The target is a DUF424 domain-containing protein from Candidatus Altarchaeales, possibly just one domain of it. The site is mostly β-strand, bordered by a helix carrying two aromatic residues, and the binder is a nanobody. All structures and binding outcomes here are predicted, not measured.

Target sequence: MVAACEKSLIGKTFKEGKITLKVTEGFYKGEEISEDKLLELLKKATIANLVGKPVDLAINHNLVDEDGVMEISGIKYAQIFVMK

Starting nanobody: QVQLVESGGGLVQAGGSLRLSCAASGSVSSINIFGWYRQAPGKQRELVAAINLGGLADEADSVKGRFTISRGNAKNTVYLQMNSLSVEDTAVYYCAAIPVSRLGPFNPNVEYDYWGQGTQVTVSS

Structure prediction before any mutation:
């Protein structure tokens, strides 16, 4: 399982209407890694939760359709399922 | 084989607060989506709130601003903080869950795989 977001978003909460996105430290805090390493992890993961710039990376590499991306107050979120 | 056990229900006066808890145990998988449902006498079961593993939450319009769903640090516990309670909130509250092994996009109205036995919440005037 992978959880990735831009460092600046960790600990923040975003709300739009009745939808809330909580970028909790307990789930998202981890090592800083390169985009190449993140792509490697995503290709091996069963499930991934991505917030912010990692979502754009996943779209650009066809790991998620734009239809599967949510946006909350300008912050992108996607949960990716990798079939093996 | 996931077992869901709710707690925190009871009798409370209107305007009061309760915090419901639900703990998942059993299988080796983590829970992807937790949901809280409620069913009042003579009414259909309705979704109150849902939250996924990544922190995306949806709270029903009927409880907007009064109820807050959250997950515990252990990821297999979910809470429902219920504030400003009124008589219309009287119901049996059920915890529901979908494990990570059942993949799909976040949909709070999904058909949940596991259900708890329910906990009674009664709001007196």
């Amino acid at each position: 399982m992978v959880a990735a977001c831009e460092k600046s978003l960790i600990g923040k909460t975003f709300k739009e209407g009745k939808i809330t996105l909580k970028v909790t430290e307990g789930f998202y805090k981890g090592e800083e890694i390169s985009e190449d390493k993140l792509l490697e992890l995503l290709k091996k993961a069963t499930i991934a939760n991505l917030v912010g710039k990692p979502v754009d990376l996943a779209i650009n590499h066809n790991l998620v359709d734009e239809d599967g991306v949510m946006e909350i107050s300008g912050i992108k979120y996607a949960q990716i399922f990798v079939m093996k | 084989q996931v077992q869901l056990v709710e707690s925190g229900g009871g009798l409370v006066q209107a305007g009061g607060s309760l915090r419901l808890s639900c703990a998942a145990s059993g299988s080796v998988s983590s829970i992807n989506i937790f949901g809280w449902y409620r069913q009042a006498p003579g009414k259909q079961r309705e979704l109150v709130a849902a939250i996924n593993l990544g922190g995306l939450a949806d709270e029903a319009d009927s409880v907007k601003g009064r109820f807050t769903i959250s997950r515990g640090n252990a990821k297999n516990t979910v809470y429902l903080q219920m504030n400003s309670l009124s008589v219309e909130d009287t119901a049996v509250y059920y915890c529901a869950a979908i494990p990570v092994s059942r993949l799909g996009p976040f949909n709070p109205n999904v058909e949940y795989d596991y259900w708890g036995q329910g906990t009674q919440v009664t709001v007196s005037s």

Numbering runs sequentially along each chain, without an antibody scheme. At the start, binder Gly55, Ala57 and Glu59 in CDR2 pair backbone to backbone with target Lys22, Thr20 and Lys18, like an added strand, while CDR3 reaches target Phe81. Each candidate is made from, and compared with, the best design so far, called the parent sequence. Mutations are always in the binder.

The first candidate is Asn32Ile in CDR1, where asparagine hydrogen-bonds to target Gln79. Predicted binding is far weaker, and no reliable pose emerges. An isoleucine side chain cannot make that bond, which probably matters.

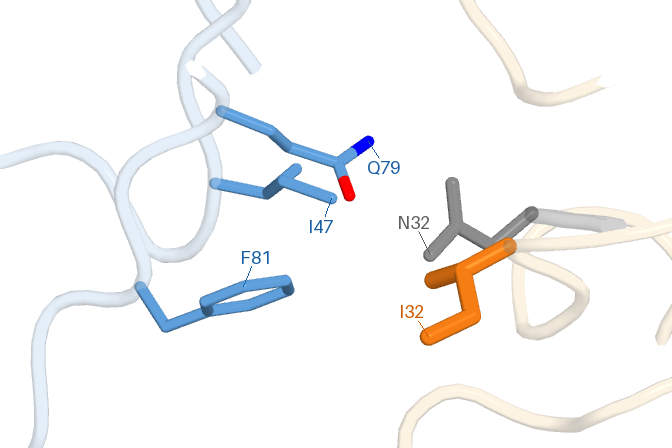
Asn32Ile overlaid on the parent's pose near target Ile47, Gln79 and Phe81, with the old side chain gray, the new one orange and target residues blue. Throughout, dashed lines are the polar contacts of just the one model drawn; the discussion ignores those that don't recur across predictions.

Asn32Ser replaces the same partner of target Gln79 with a small polar residue. It scores far below the parent sequence and cannot be placed with confidence. Polarity alone seems insufficient; asparagine's reach or amide geometry may be needed.

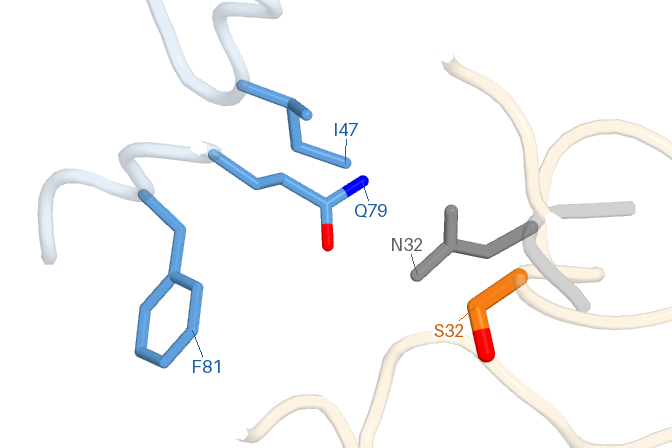
Asn32Ser with target Ile47, Gln79 and Phe81.

Gly104Ala adds a methyl group to a CDR3 residue that only grazes target Gln79 and Phe81. This is a better predicted binder and becomes the parent sequence. Alanine touches the same residues just as lightly, so contacts don't explain the gain.

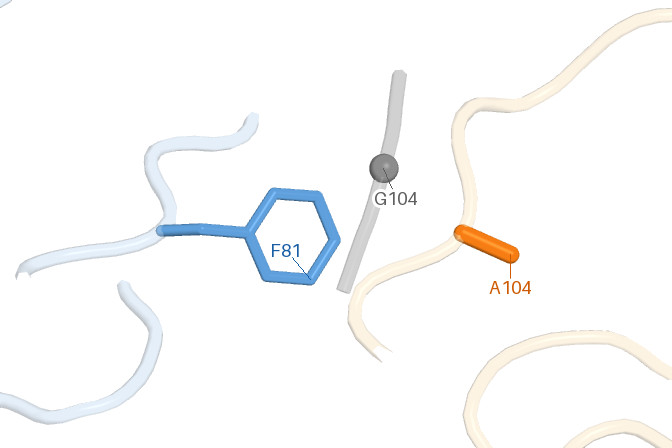
Gly104Ala beside target Phe81.

Gly54Leu + Ala104Ser changes a CDR2 glycine whose backbone hydrogen-bonds to target Tyr28, along with the alanine near target Gln79 and Phe81. Predicted affinity is much lower, with no dependable pose. Leucine may crowd the interface, though the two mutations aren't separated.

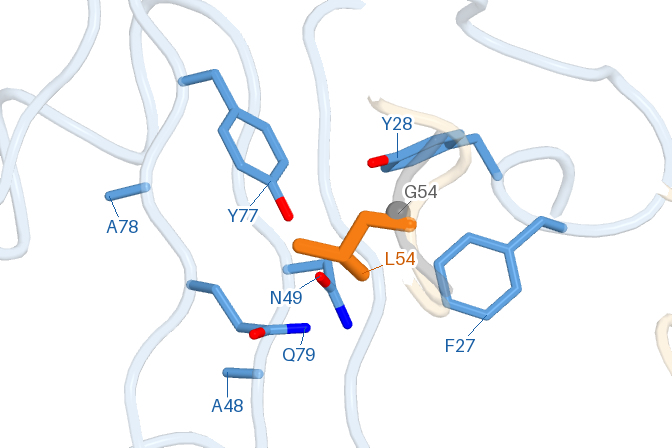
Gly54Leu overlaid on the parent's pose, among target residues including Phe27, Tyr28, Asn49 and Tyr77.

Ala57Glu alters a residue that pairs with target Thr20 through its backbone. The mutation is predicted to improve binding and is carried forward. Glutamate keeps the pairing, lies against target Lys22 and forms a salt bridge with it. That charge match likely explains the gain, even though binder Asp58 loses its packing against target Lys18.

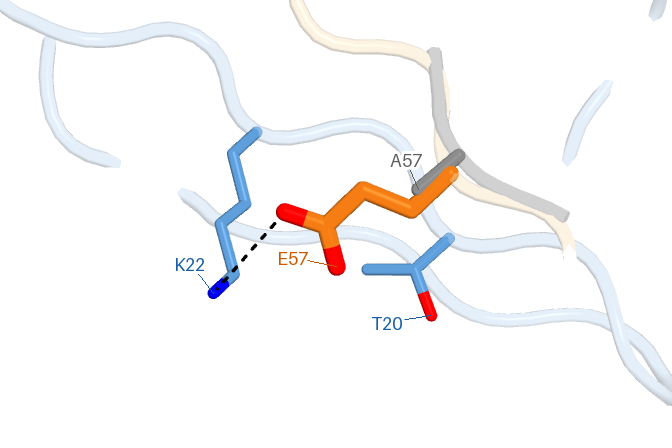
Ala57Glu with target Thr20 and Lys22.

Glu59Gln + Arg102Tyr changes two residues that, in the current parent sequence, only brush target Lys18 and Phe81, respectively. The candidate is a poorer predicted binder. Gln59 makes a backbone hydrogen bond with target Lys18, while Tyr102 remains peripheral. Removing a negative charge near the lysine could cost something, but the contacts offer no clear cause.

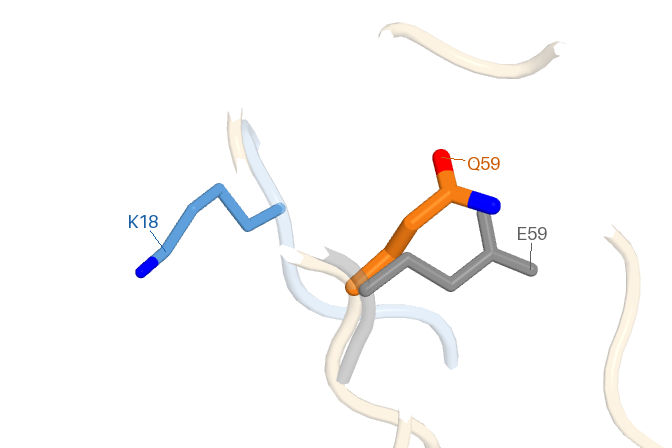
Glu59Gln beside target Lys18.

Leu53Asp puts a charge where CDR2's leucine rests against target Met1. Predicted binding is weaker. Aspartate contacts target Phe27 instead, and a carboxylate is probably a poor match for this greasy patch.

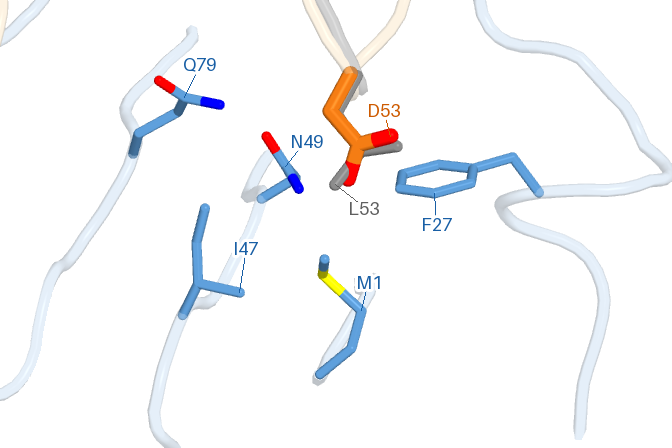
Leu53Asp with target Met1, Phe27, Ile47, Asn49 and Gln79.

Leu53Tyr + Gly54Tyr places aromatic rings at the positions touching target Met1 and Tyr28. It scores far below the parent sequence, without a trustworthy pose. The rings may be too bulky, although neither can be blamed individually.

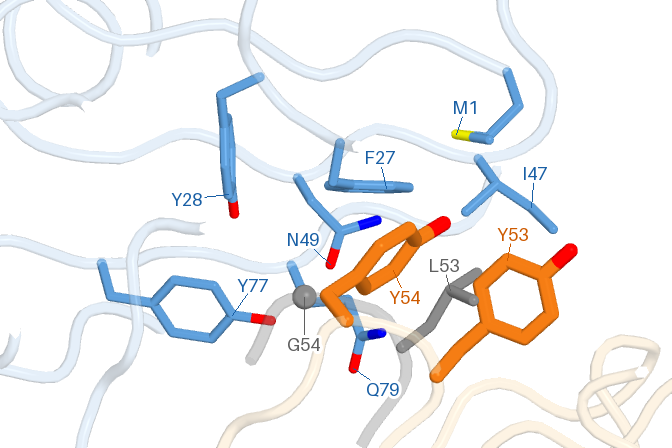
Leu53Tyr + Gly54Tyr among target residues including Met1, Phe27, Tyr28 and Tyr77.

Gly55Arg adds a long, positive side chain to the residue whose backbone pairs with target Lys22. Predicted affinity is far lower, and the nanobody has no convincing placement. Crowding, repulsion from the lysine or loss of glycine's backbone freedom could each contribute.

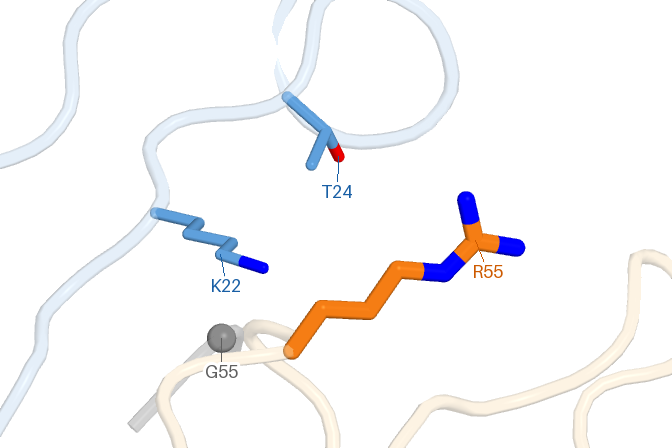
Gly55Arg overlaid on the parent's pose, near target Lys22 and Thr24.

In Asp58Leu + Ala104Gly, the outgoing aspartate forms a salt bridge with target Lys18 and touches target Ile19, while the alanine skims target Phe81. Predicted binding is stronger, so this becomes the parent sequence. Leu58 rests on Ile19 without the salt bridge, the restored Gly104 has no consistent contact, and binder Leu103 picks up target Gln79. A hydrophobic partner plausibly suits Ile19 better, but neither mutation is tested alone in this background.

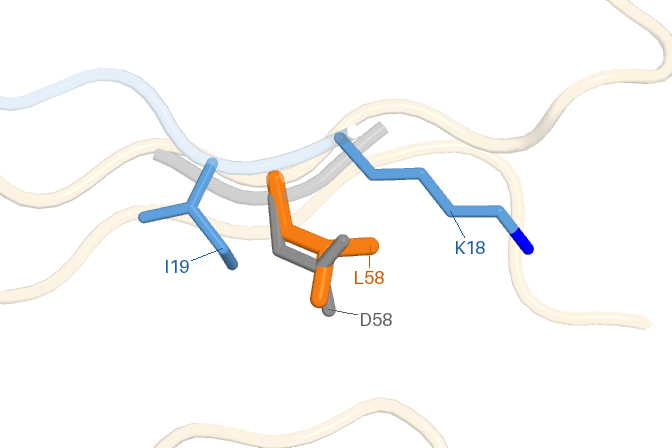
Asp58Leu with target Lys18 and Ile19.

Val100Leu + Ser101Gly changes CDR3, where valine sits against target Ile47 and Phe81 and serine also contacts Phe81. The pair is predicted to impair binding severely. Leu100 retains both neighbors, but Gly101 hardly reaches Phe81 and the pose shifts. Binder Gly55 trades its bond with target Lys22 for one to Thr24, and binder Leu56 leaves target Met70 and Ile72 for Val23 and Val51. This suggests that CDR3 helps hold CDR2 in register.

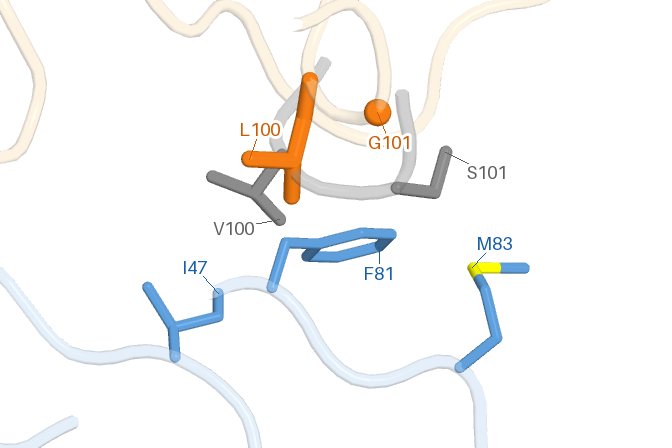
Val100Leu + Ser101Gly with target Ile47, Phe81 and Met83.

Leu53Ala trims the side chain lying against target Met1. Predicted affinity is lower. Alanine makes only glancing contact with target Phe27, Asn49 and Gln79, and binder Val100 loses its packing against target Phe81. Together with the aspartate result, this suggests that position 53 benefits from a sizeable hydrophobic side chain.

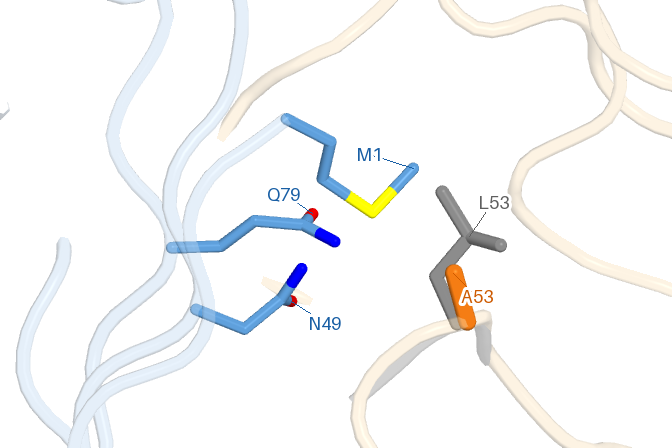
Leu53Ala with target Met1, Asn49 and Gln79.

Gly54Phe is a single mutation at the glycine bonded to target Tyr28. It gives a much poorer predicted binder. Phenylalanine keeps that bond and contacts target Met1, Phe27, Ile47, Ala48 and Asn49, but the nanobody shifts. Binder Asn52, Gly55 and Leu56 lose their contacts with target Tyr77, Lys22 and Leu21, respectively. New hydrogen bonds to target Asn49 and Thr24 apparently don't compensate: a side chain can gain contacts while dislodging its neighbors.

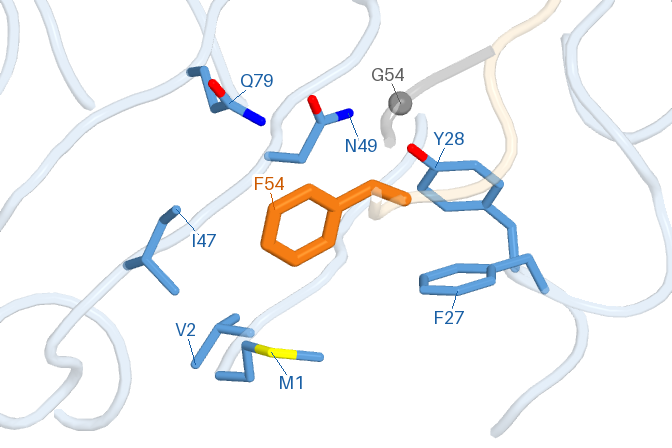
Gly54Phe among target residues including Met1, Phe27, Tyr28, Ile47 and Asn49.

Leu56Gly removes the side chain nestled among target Leu21, Met70, Ile72 and Tyr77. Predicted binding is much weaker. The nanobody adopts a different pose, with Gly56 just brushing target Phe81, so the leucine likely serves as a hydrophobic anchor.

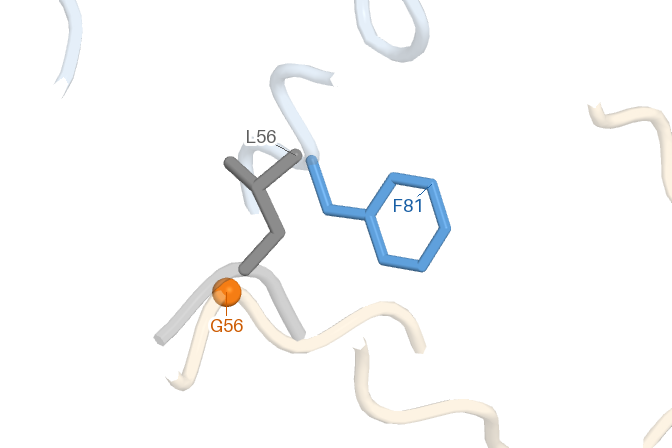
Leu56Gly near target Phe81, with the parent overlaid on the candidate's pose.

Gly54His tries a polar ring at the glycine that bonds to target Tyr28. The candidate scores far below the parent sequence and yields no reliable pose. Every replacement tried here is bulky and fares badly, consistent with limited room or a backbone shape that favors glycine.

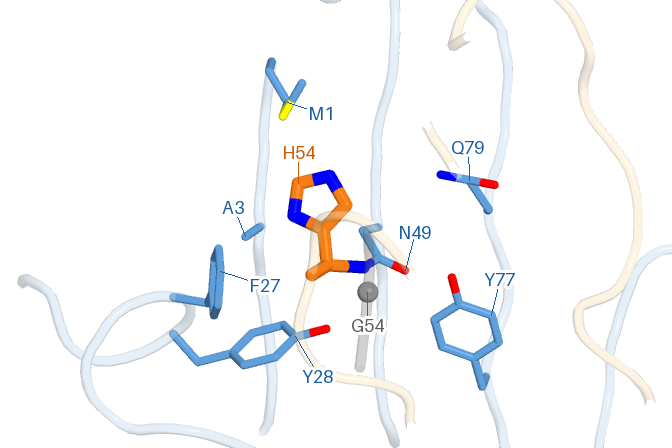
Gly54His among target residues including Phe27, Tyr28, Asn49 and Tyr77.

Ser101Gly, now on its own, removes the small side chain touching target Phe81. Predicted affinity is much lower. Glycine scarcely meets the ring, and the pose slides: binder Glu57 replaces Gly55 as the backbone partner of target Lys22, while binder Asn52 and Leu56 lose target Tyr77 and Met70. This mutation could therefore account for the earlier result with Val100Leu, and serine probably helps position the whole interface.

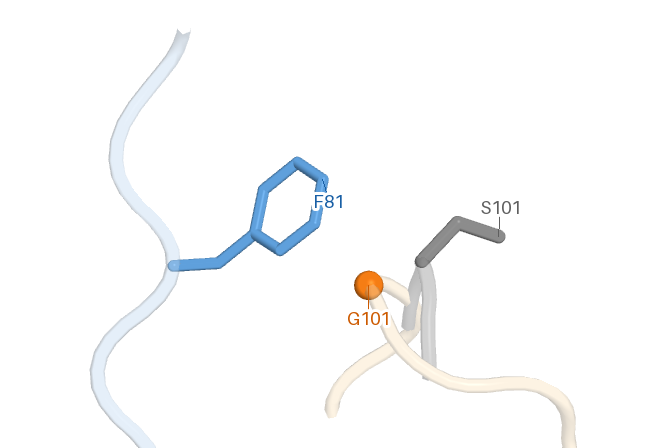
Ser101Gly near target Phe81, with the parent overlaid on the candidate's pose.

The best design overall carries Ala57Glu + Asp58Leu, with position 104 back at its starting glycine. It is a far better predicted binder than the start, and its interface is modelled with confidence.

Final sequence: QVQLVESGGGLVQAGGSLRLSCAASGSVSSINIFGWYRQAPGKQRELVAAINLGGLELEADSVKGRFTISRGNAKNTVYLQMNSLSVEDTAVYYCAAIPVSRLGPFNPNVEYDYWGQGTQVTVSS

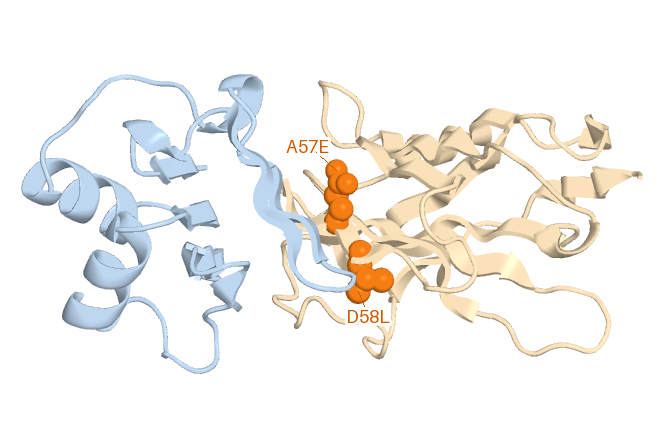
The final complex, with the target pale blue, the binder pale orange and the Ala57Glu + Asp58Leu side chains as orange spheres.

Against this target, the predictions favor a CDR2 that pairs its backbone with target Lys18, Thr20 and Lys22 and matches its side chains to the surface alongside. Binder Glu57 offers a negative charge to target Lys22, and framework Asp61 does the same for target Lys18. Hydrophobic side chains suit the remaining patches: binder Leu53 on target Met1, Leu56 among target Leu21, Met70, Ile72 and Tyr77, and probably Leu58 on target Ile19.

Around that strand, the favored binder keeps Asn32 and Asn52 for hydrogen bonds to target Gln79 and Tyr77, with Val100, Ser101 and Leu103 gathered on target Phe81. The predictions argue against bulky replacements for binder Gly54 or Gly55, isoleucine or serine at 32, a small or acidic residue at 53, and glycine at 56 or 101.